Side chain changes in a minibinder against an ASCH domain-containing protein

The surface that this binder covers on its target, an ASCH domain-containing protein, runs from a lysine-bearing helix across several strands, with a phenylalanine in a loop on either side. The binder is a helical miniprotein of 93 residues that meets this surface mainly with its first two helices. All structures and binding effects described here are computed, not measured.

Target sequence: MAIHKLKIDSKYFDAVRKGFKTFEIRKNDRNFEVGDKLILQEYDREKQVCTGYELLAFVTYITNFAQKMDYVVMAIRVNRPKLNQ

Starting binder sequence: SKMFEKIKKSFYKNLKIALEAAEKAKDEKQENQIFKEQQKENAAFVNAMKKLADMEKAGASDKAIEKEAKKIEKQRKKDLKKFKKEIEKILNQ

Computed backbone of the complex, before any changes:
């Protein structure tokens, strides 16, 4: 099990936090594996800064099928999505 | 590859609709109903990718995989129409 810090675009951060978005498509520059933990850091791409908010997620499935070279699709599950936020 | 991109595009459409609907939800009940509909679509996407990946690992030809992907994409179109109807039904209650 490994722990990876990843930036996530702020337009998708809330969707992941609430559990609406349950996948990440990323360049596999970290050798992601099922069971790894992700610390997802909200990143404002227009301002080019992290906002200070983070989520913990777990990788539940990985495939590189039909992806660009070096990319993977990861299924993820966040700890305790909040439905009323 | 083109079919795979269409499948992914279809899922991003579901997500966009669900997120916009969640902003319009009048209470937690409606928001939870929208969430449950989106959970079905999330599972369908992962299962579609698993099916295609499993075919590849089992040695299925590129043509067989593309045929299955076309089948999945056609089902995605039907699922998207049904999803839109269900979301509107939830918001109109």

Each step alters the best design so far and is compared with it. Introduced into the starting binder, L52S and A53I give a lower predicted affinity. Both original residues sit in helix 2 against target Phe65, and the variant cannot be placed reliably on the target. Serine may give up hydrophobic contact, or isoleucine may crowd the ring, but their effects cannot be separated.

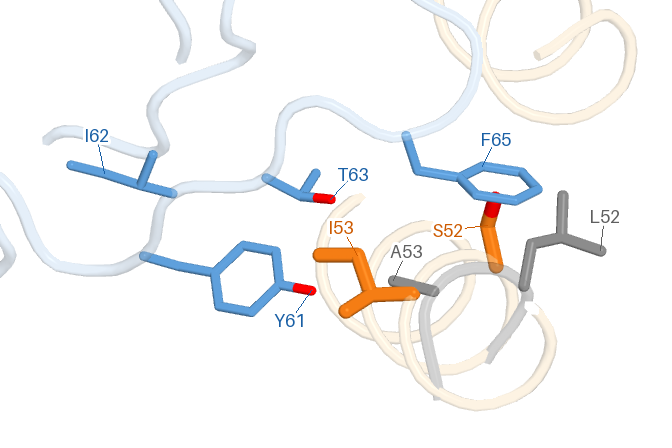
L52S and A53I, laid onto the earlier pose near target Tyr61, Thr63 and Phe65, with old side chains gray, new ones orange and target residues blue. Each close-up shows one of several predicted models, with close polar atoms joined by dashes; some don't hold up in repeat predictions, and the text doesn't count them.

With F4R and Q38L in place, predicted binding is weaker than for the starting design. Binder Phe4, in helix 1, had touched target Ala66, while Gln38, in helix 2, lay against target Phe20. No dependable arrangement emerges for the variant, so the cost of trading a ring for a charge is only one possible explanation.

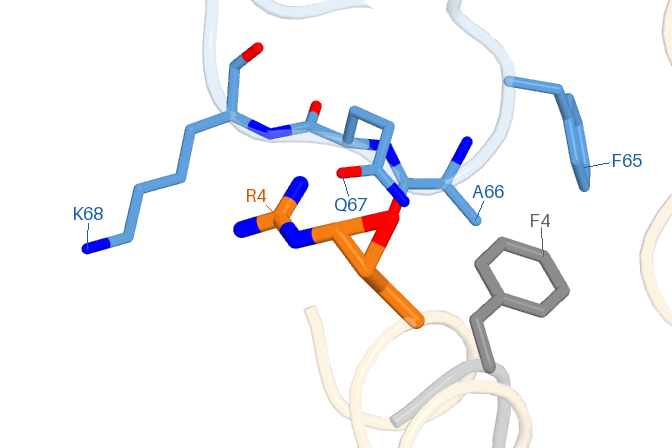
F4R beside target Phe65, Ala66 and Gln67.

With K16D, the modelled complex seems far more tightly bound. Binder Lys16, in helix 1, had no steady partner, whereas aspartate forms a salt bridge with target Lys11 and a hydrogen bond to target Tyr12. Reversing the charge probably turns repulsion into attraction, outweighing losses elsewhere that include the salt bridge from binder Glu31 to target Lys18. K16D is carried forward.

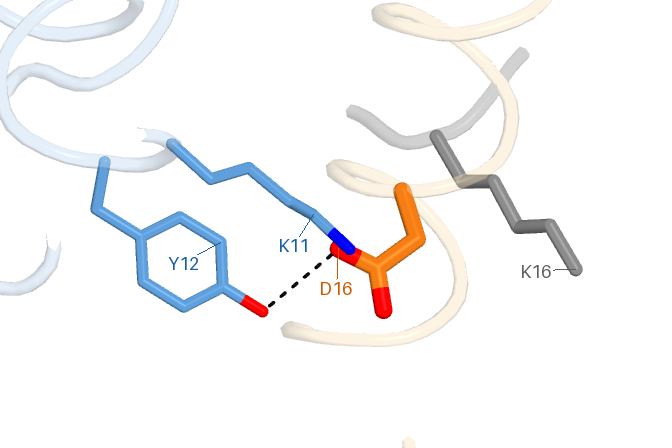
K16D beside target Lys11 and Tyr12.

N42W is likely a large setback for predicted binding. Binder Asn42, in helix 2, hydrogen bonds to the target at Thr22 and the backbone of Phe20, and rests against Phe23. The variant has no trustworthy placement, presumably because tryptophan is too bulky and cannot reproduce those bonds.

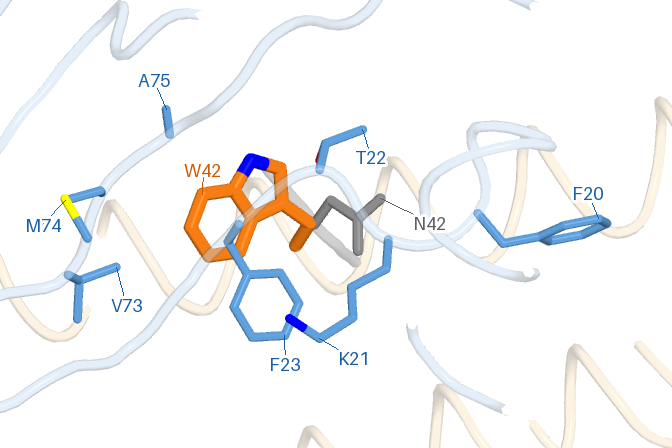
N42W among target Phe20, Thr22, Phe23 and Val73.

Introduced into helix 1, A22L gives a predicted affinity that is severely compromised. The alanine's methyl group sits against target Phe20, and with leucine the binding arrangement becomes uncertain. A hydrophobic neighbor does not guarantee room for a larger side chain, and this space may already be full.

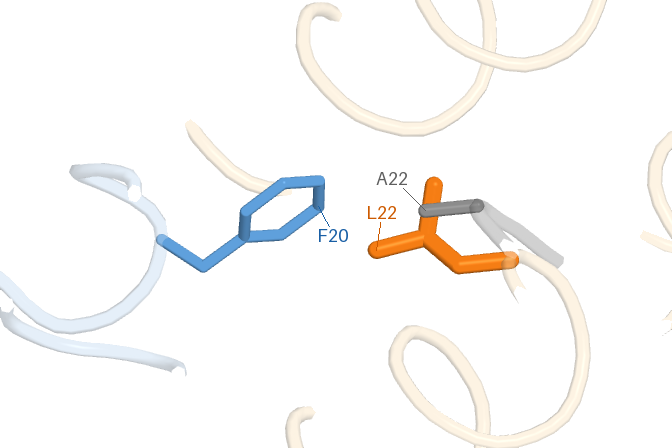
A22L beside target Phe20.

With N42T in place, binding is expected to be far weaker than for the best design so far. Again no convincing complex appears. Threonine is small and polar, but probably too short to bond with both Thr22 and the Phe20 backbone on the target. Together with N42W, this suggests that the site depends on the particular reach and geometry of asparagine's amide.

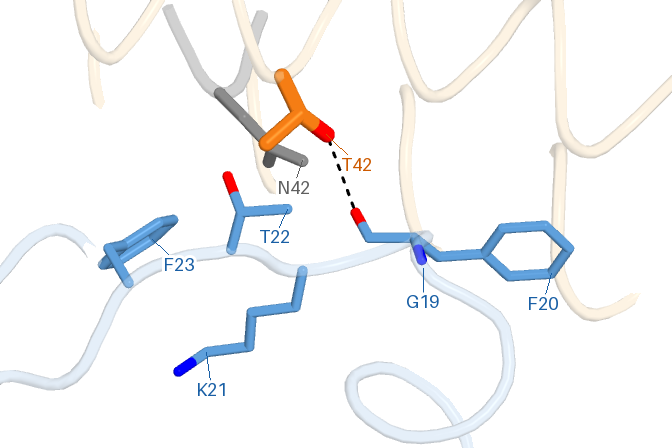
N42T near target Phe20, Thr22 and Phe23.

With F35Y, the modelled complex seems more loosely bound. The ring, in helix 2, stays against target Gly19 and Phe20, and trades contact with target Leu83 for a hydrogen bond to Asn84. These contacts do not explain the decline, although an exposed hydrogen bond often adds little because water competes for it.

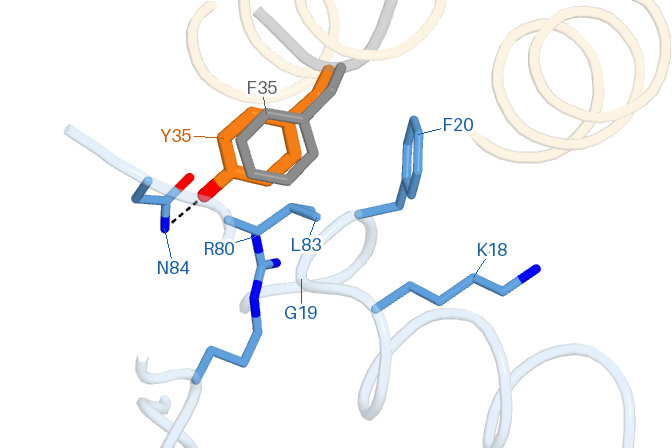
F35Y near target Gly19, Phe20, Leu83 and Asn84.

The pair A53S and E56K, in helix 2, is a predicted setback. Serine exchanges alanine's contact with target Phe65 for a hydrogen bond to Thr63. Binder Glu56 had bonded to the backbone of target Ala66 and Gln67, but lysine finds no lasting partner, and binder Met49 also leaves Phe65. Lysine cannot accept hydrogen bonds as a carboxylate does, though either change could loosen the hold on this loop.

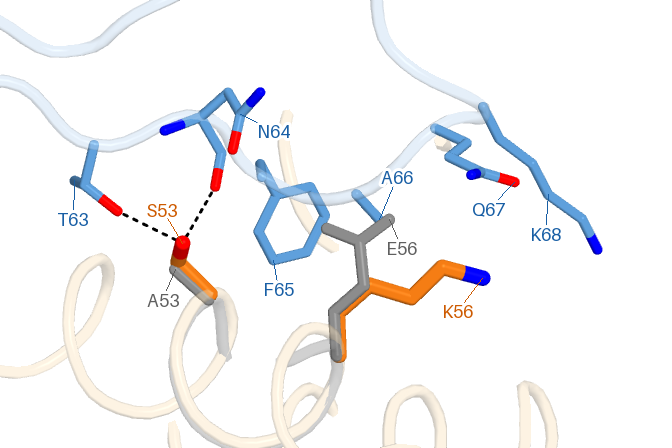
A53S and E56K along target Thr63, Phe65, Ala66 and Gln67.

Introduced together into helix 2, E31D and Q39M give a much lower computed affinity. Binder Glu31 had touched target Leu83, and binder Gln39 had hydrogen bonded to the backbone of target Gly19. Methionine lacks the amide for that bond and aspartate has less reach than glutamate, but the variant's position is too uncertain to confirm either explanation.

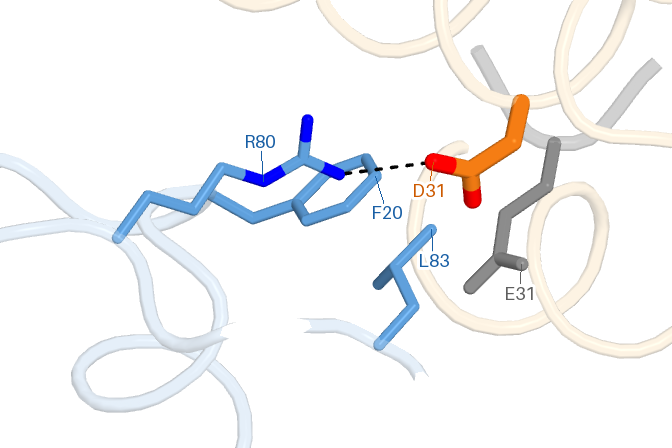
E31D near target Phe20, Arg80 and Leu83.

With A18S and N32H in place, predicted binding is weaker. Binder residue 18, in helix 1, touches target Phe20 before and after. In helix 2, Asn32 only grazed target Leu83, and histidine makes no consistent contact. A hydroxyl may suit the aromatic neighbor poorly, but such small contact differences leave the cause open.

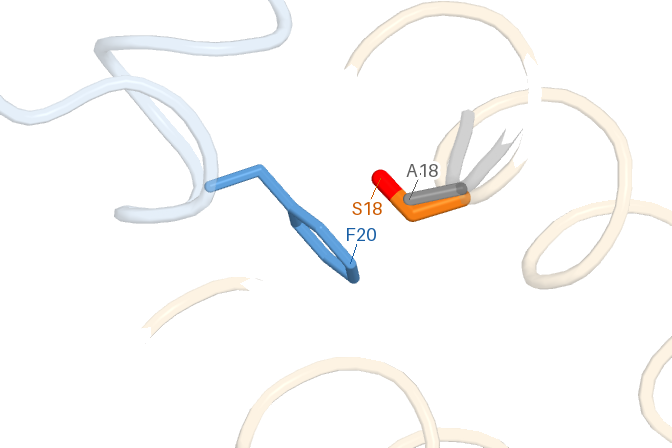
A18S beside target Phe20.

With F4L and A22R, the modelled complex seems far more loosely bound. In the best design so far, binder Phe4 reaches target Ile25, Phe65, Met69 and Val73, of which leucine keeps only Phe65. Binder Arg22 still touches target Phe20 but brings a positive charge close to target Lys18. Lost packing and charge repulsion may both contribute.

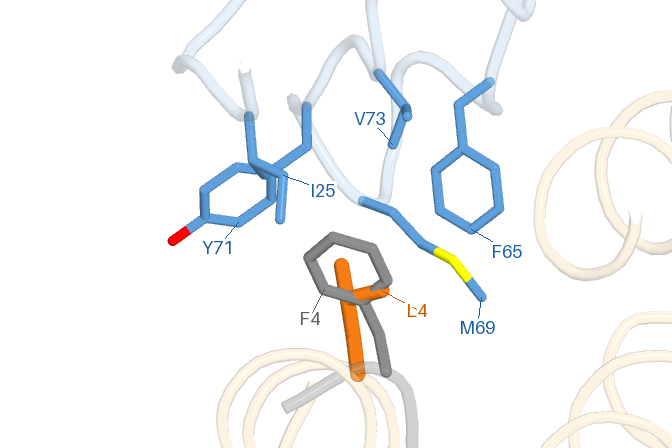
F4L among target Ile25, Phe65, Met69 and Val73.

The combination of F35R and F45L, both in helix 2, is a predicted improvement. Arginine keeps the old ring's contacts with target Gly19 and Phe20 and adds a hydrogen bond to the backbone of target Lys18. Leucine, meanwhile, gives up the contacts of binder Phe45 with target Phe23, Ile25 and Val73. Arginine's long stem and hydrogen-donating tip plausibly suit the end of the target helix, but this step isolates neither change. Both are carried forward.

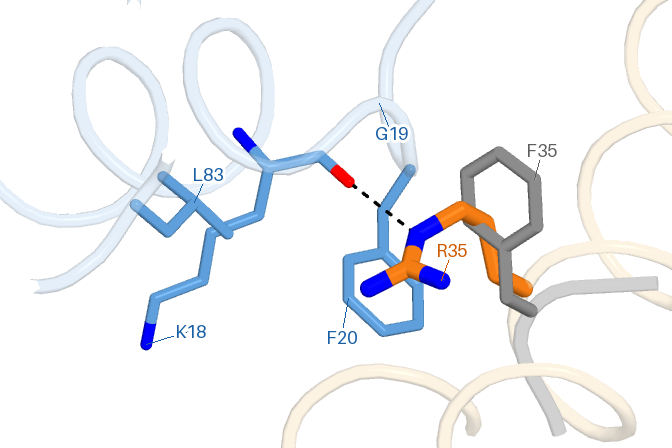
F35R beside target Lys18, Gly19 and Phe20.

Introduced into this new design, Y12D and Q75E give a reduced predicted affinity. The binder's Tyr12, in helix 1, had nestled against the target's Tyr12, Lys21 and Phe23. Aspartate offers only a hydrogen bond to the target tyrosine. Binder position 75, in helix 3, has no steady contact with the target in either form.

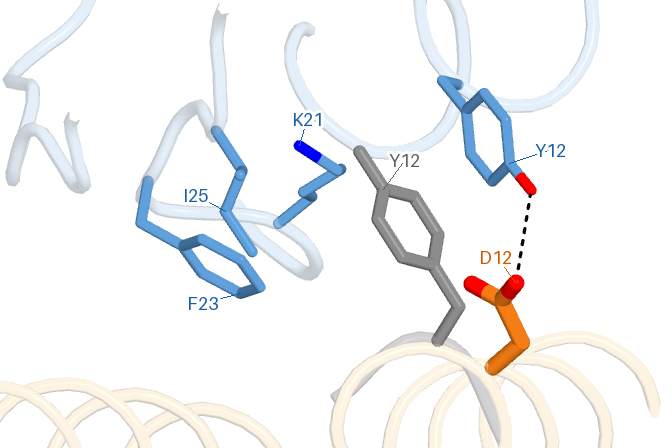
Y12D, from the variant with Q75E, near target Tyr12, Lys21 and Phe23.

With Y12D alone in place, predicted binding is again weaker than for the best design so far, so the decline does not require Q75E. Aspartate touches and hydrogen bonds to target Tyr12 but no longer reaches Lys21 or Phe23. Farther along the helix, binder Phe4 and Lys8 lose target Val73 and Ile25, respectively. The polar bond apparently cannot replace the ring's broad packing.

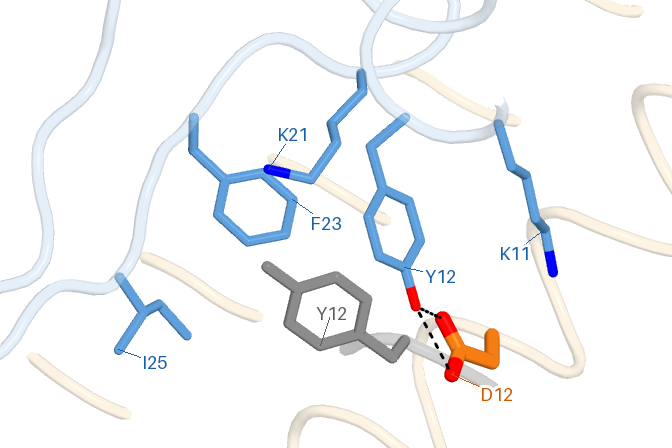
Y12D alone near target Lys11, Tyr12, Lys21 and Phe23.

With Y12N and Q38M, the computed complex seems much more loosely bound. Asparagine makes no stable contact, and binder Asp16 loses its hydrogen bond to target Tyr12. Methionine lies against target Phe20, as glutamine did. The result fits a need for the ring at binder position 12, although Q38M may share in the loss.

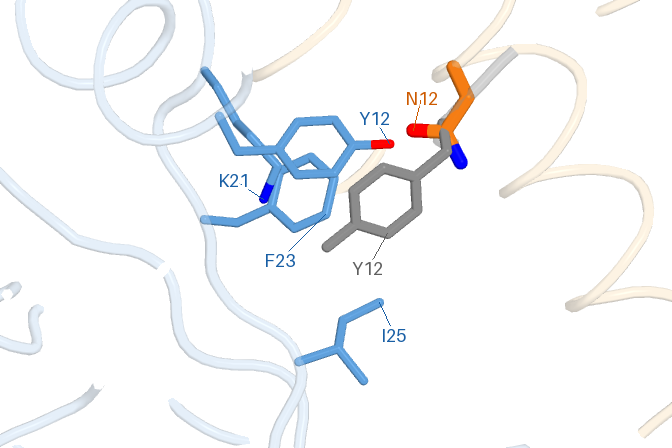
Y12N near target Tyr12, Lys21 and Phe23.

Together, F11A and V46L are likely an improvement in predicted binding. In helix 2, Val46 touched only target Tyr61, while the longer leucine also reaches Val73, Met74 and Ala75. In helix 1, Phe11 had no steady partner, yet alanine meets target Phe23. Hydrogen bonds also appear from binder Glu5 to target Tyr71 and from binder Tyr12 to target Lys21. Trimming one side chain while extending another may seat the helices better on the strands. Both changes are kept.

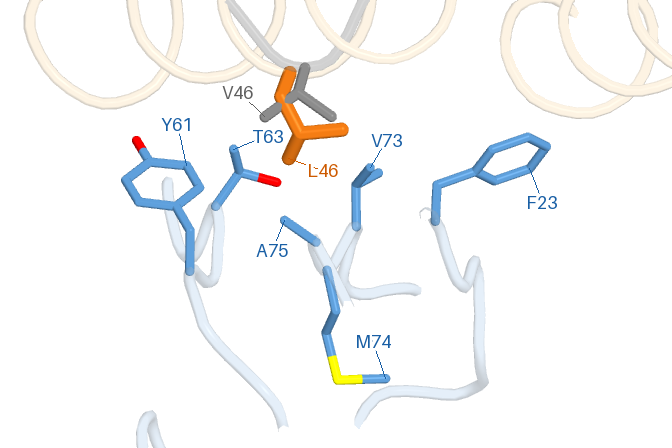
V46L near target Tyr61, Val73, Met74 and Ala75.

Introduced into helix 2, K50Q gives a predicted affinity that is about the same. Glutamine lies against target Tyr61 as lysine did and adds a hydrogen bond to it. Elsewhere, binder Phe4 regains target Ile25 while binder Glu56 loses target Phe65. The gains and losses may cancel, and Lys50 stays.

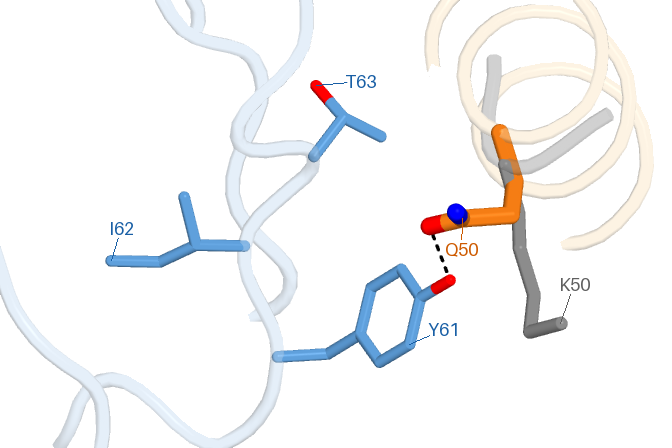
K50Q beside target Tyr61 and Thr63.

The best design overall carries F11A, K16D, F35R, F45L and V46L. It is predicted to bind far better than the start, and its interface is modelled with confidence.

Final binder sequence: SKMFEKIKKSAYKNLDIALEAAEKAKDEKQENQIRKEQQKENAALLNAMKKLADMEKAGASDKAIEKEAKKIEKQRKKDLKKFKKEIEKILNQ

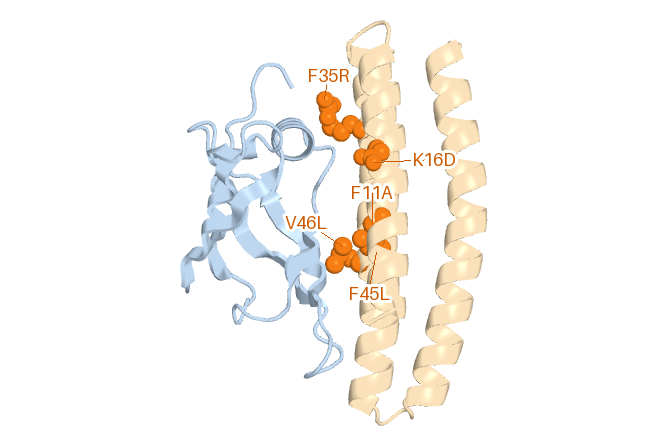
The final complex, with the target pale blue, the binder pale orange and side chains that differ from the start as orange spheres.

Against this target, the predictions favor an acidic side chain at binder position 16, facing target Lys11 and Tyr12, an aromatic ring at position 12, and asparagine at 42 to bond with target Thr22 and the Phe20 backbone. Around target Phe20 they favor a small alanine at binder position 22. With evidence only from paired changes, they also favor arginine at 35 alongside leucine at 45, and alanine at 11 alongside leucine at 46 over the strands. The same caution applies to keeping binder Ala18 and Gln39 near the target's Phe20 loop, and binder Phe4, Leu52, Ala53 and Glu56 around its Phe65 loop.

The predictions argue against bulk at binder positions 22 and 42, threonine at 42, tyrosine at 35 and small polar residues at 12. They also suggest keeping positive charge away from the target's lysine side chains, and avoiding new hydrogen bonds that come at the cost of packing.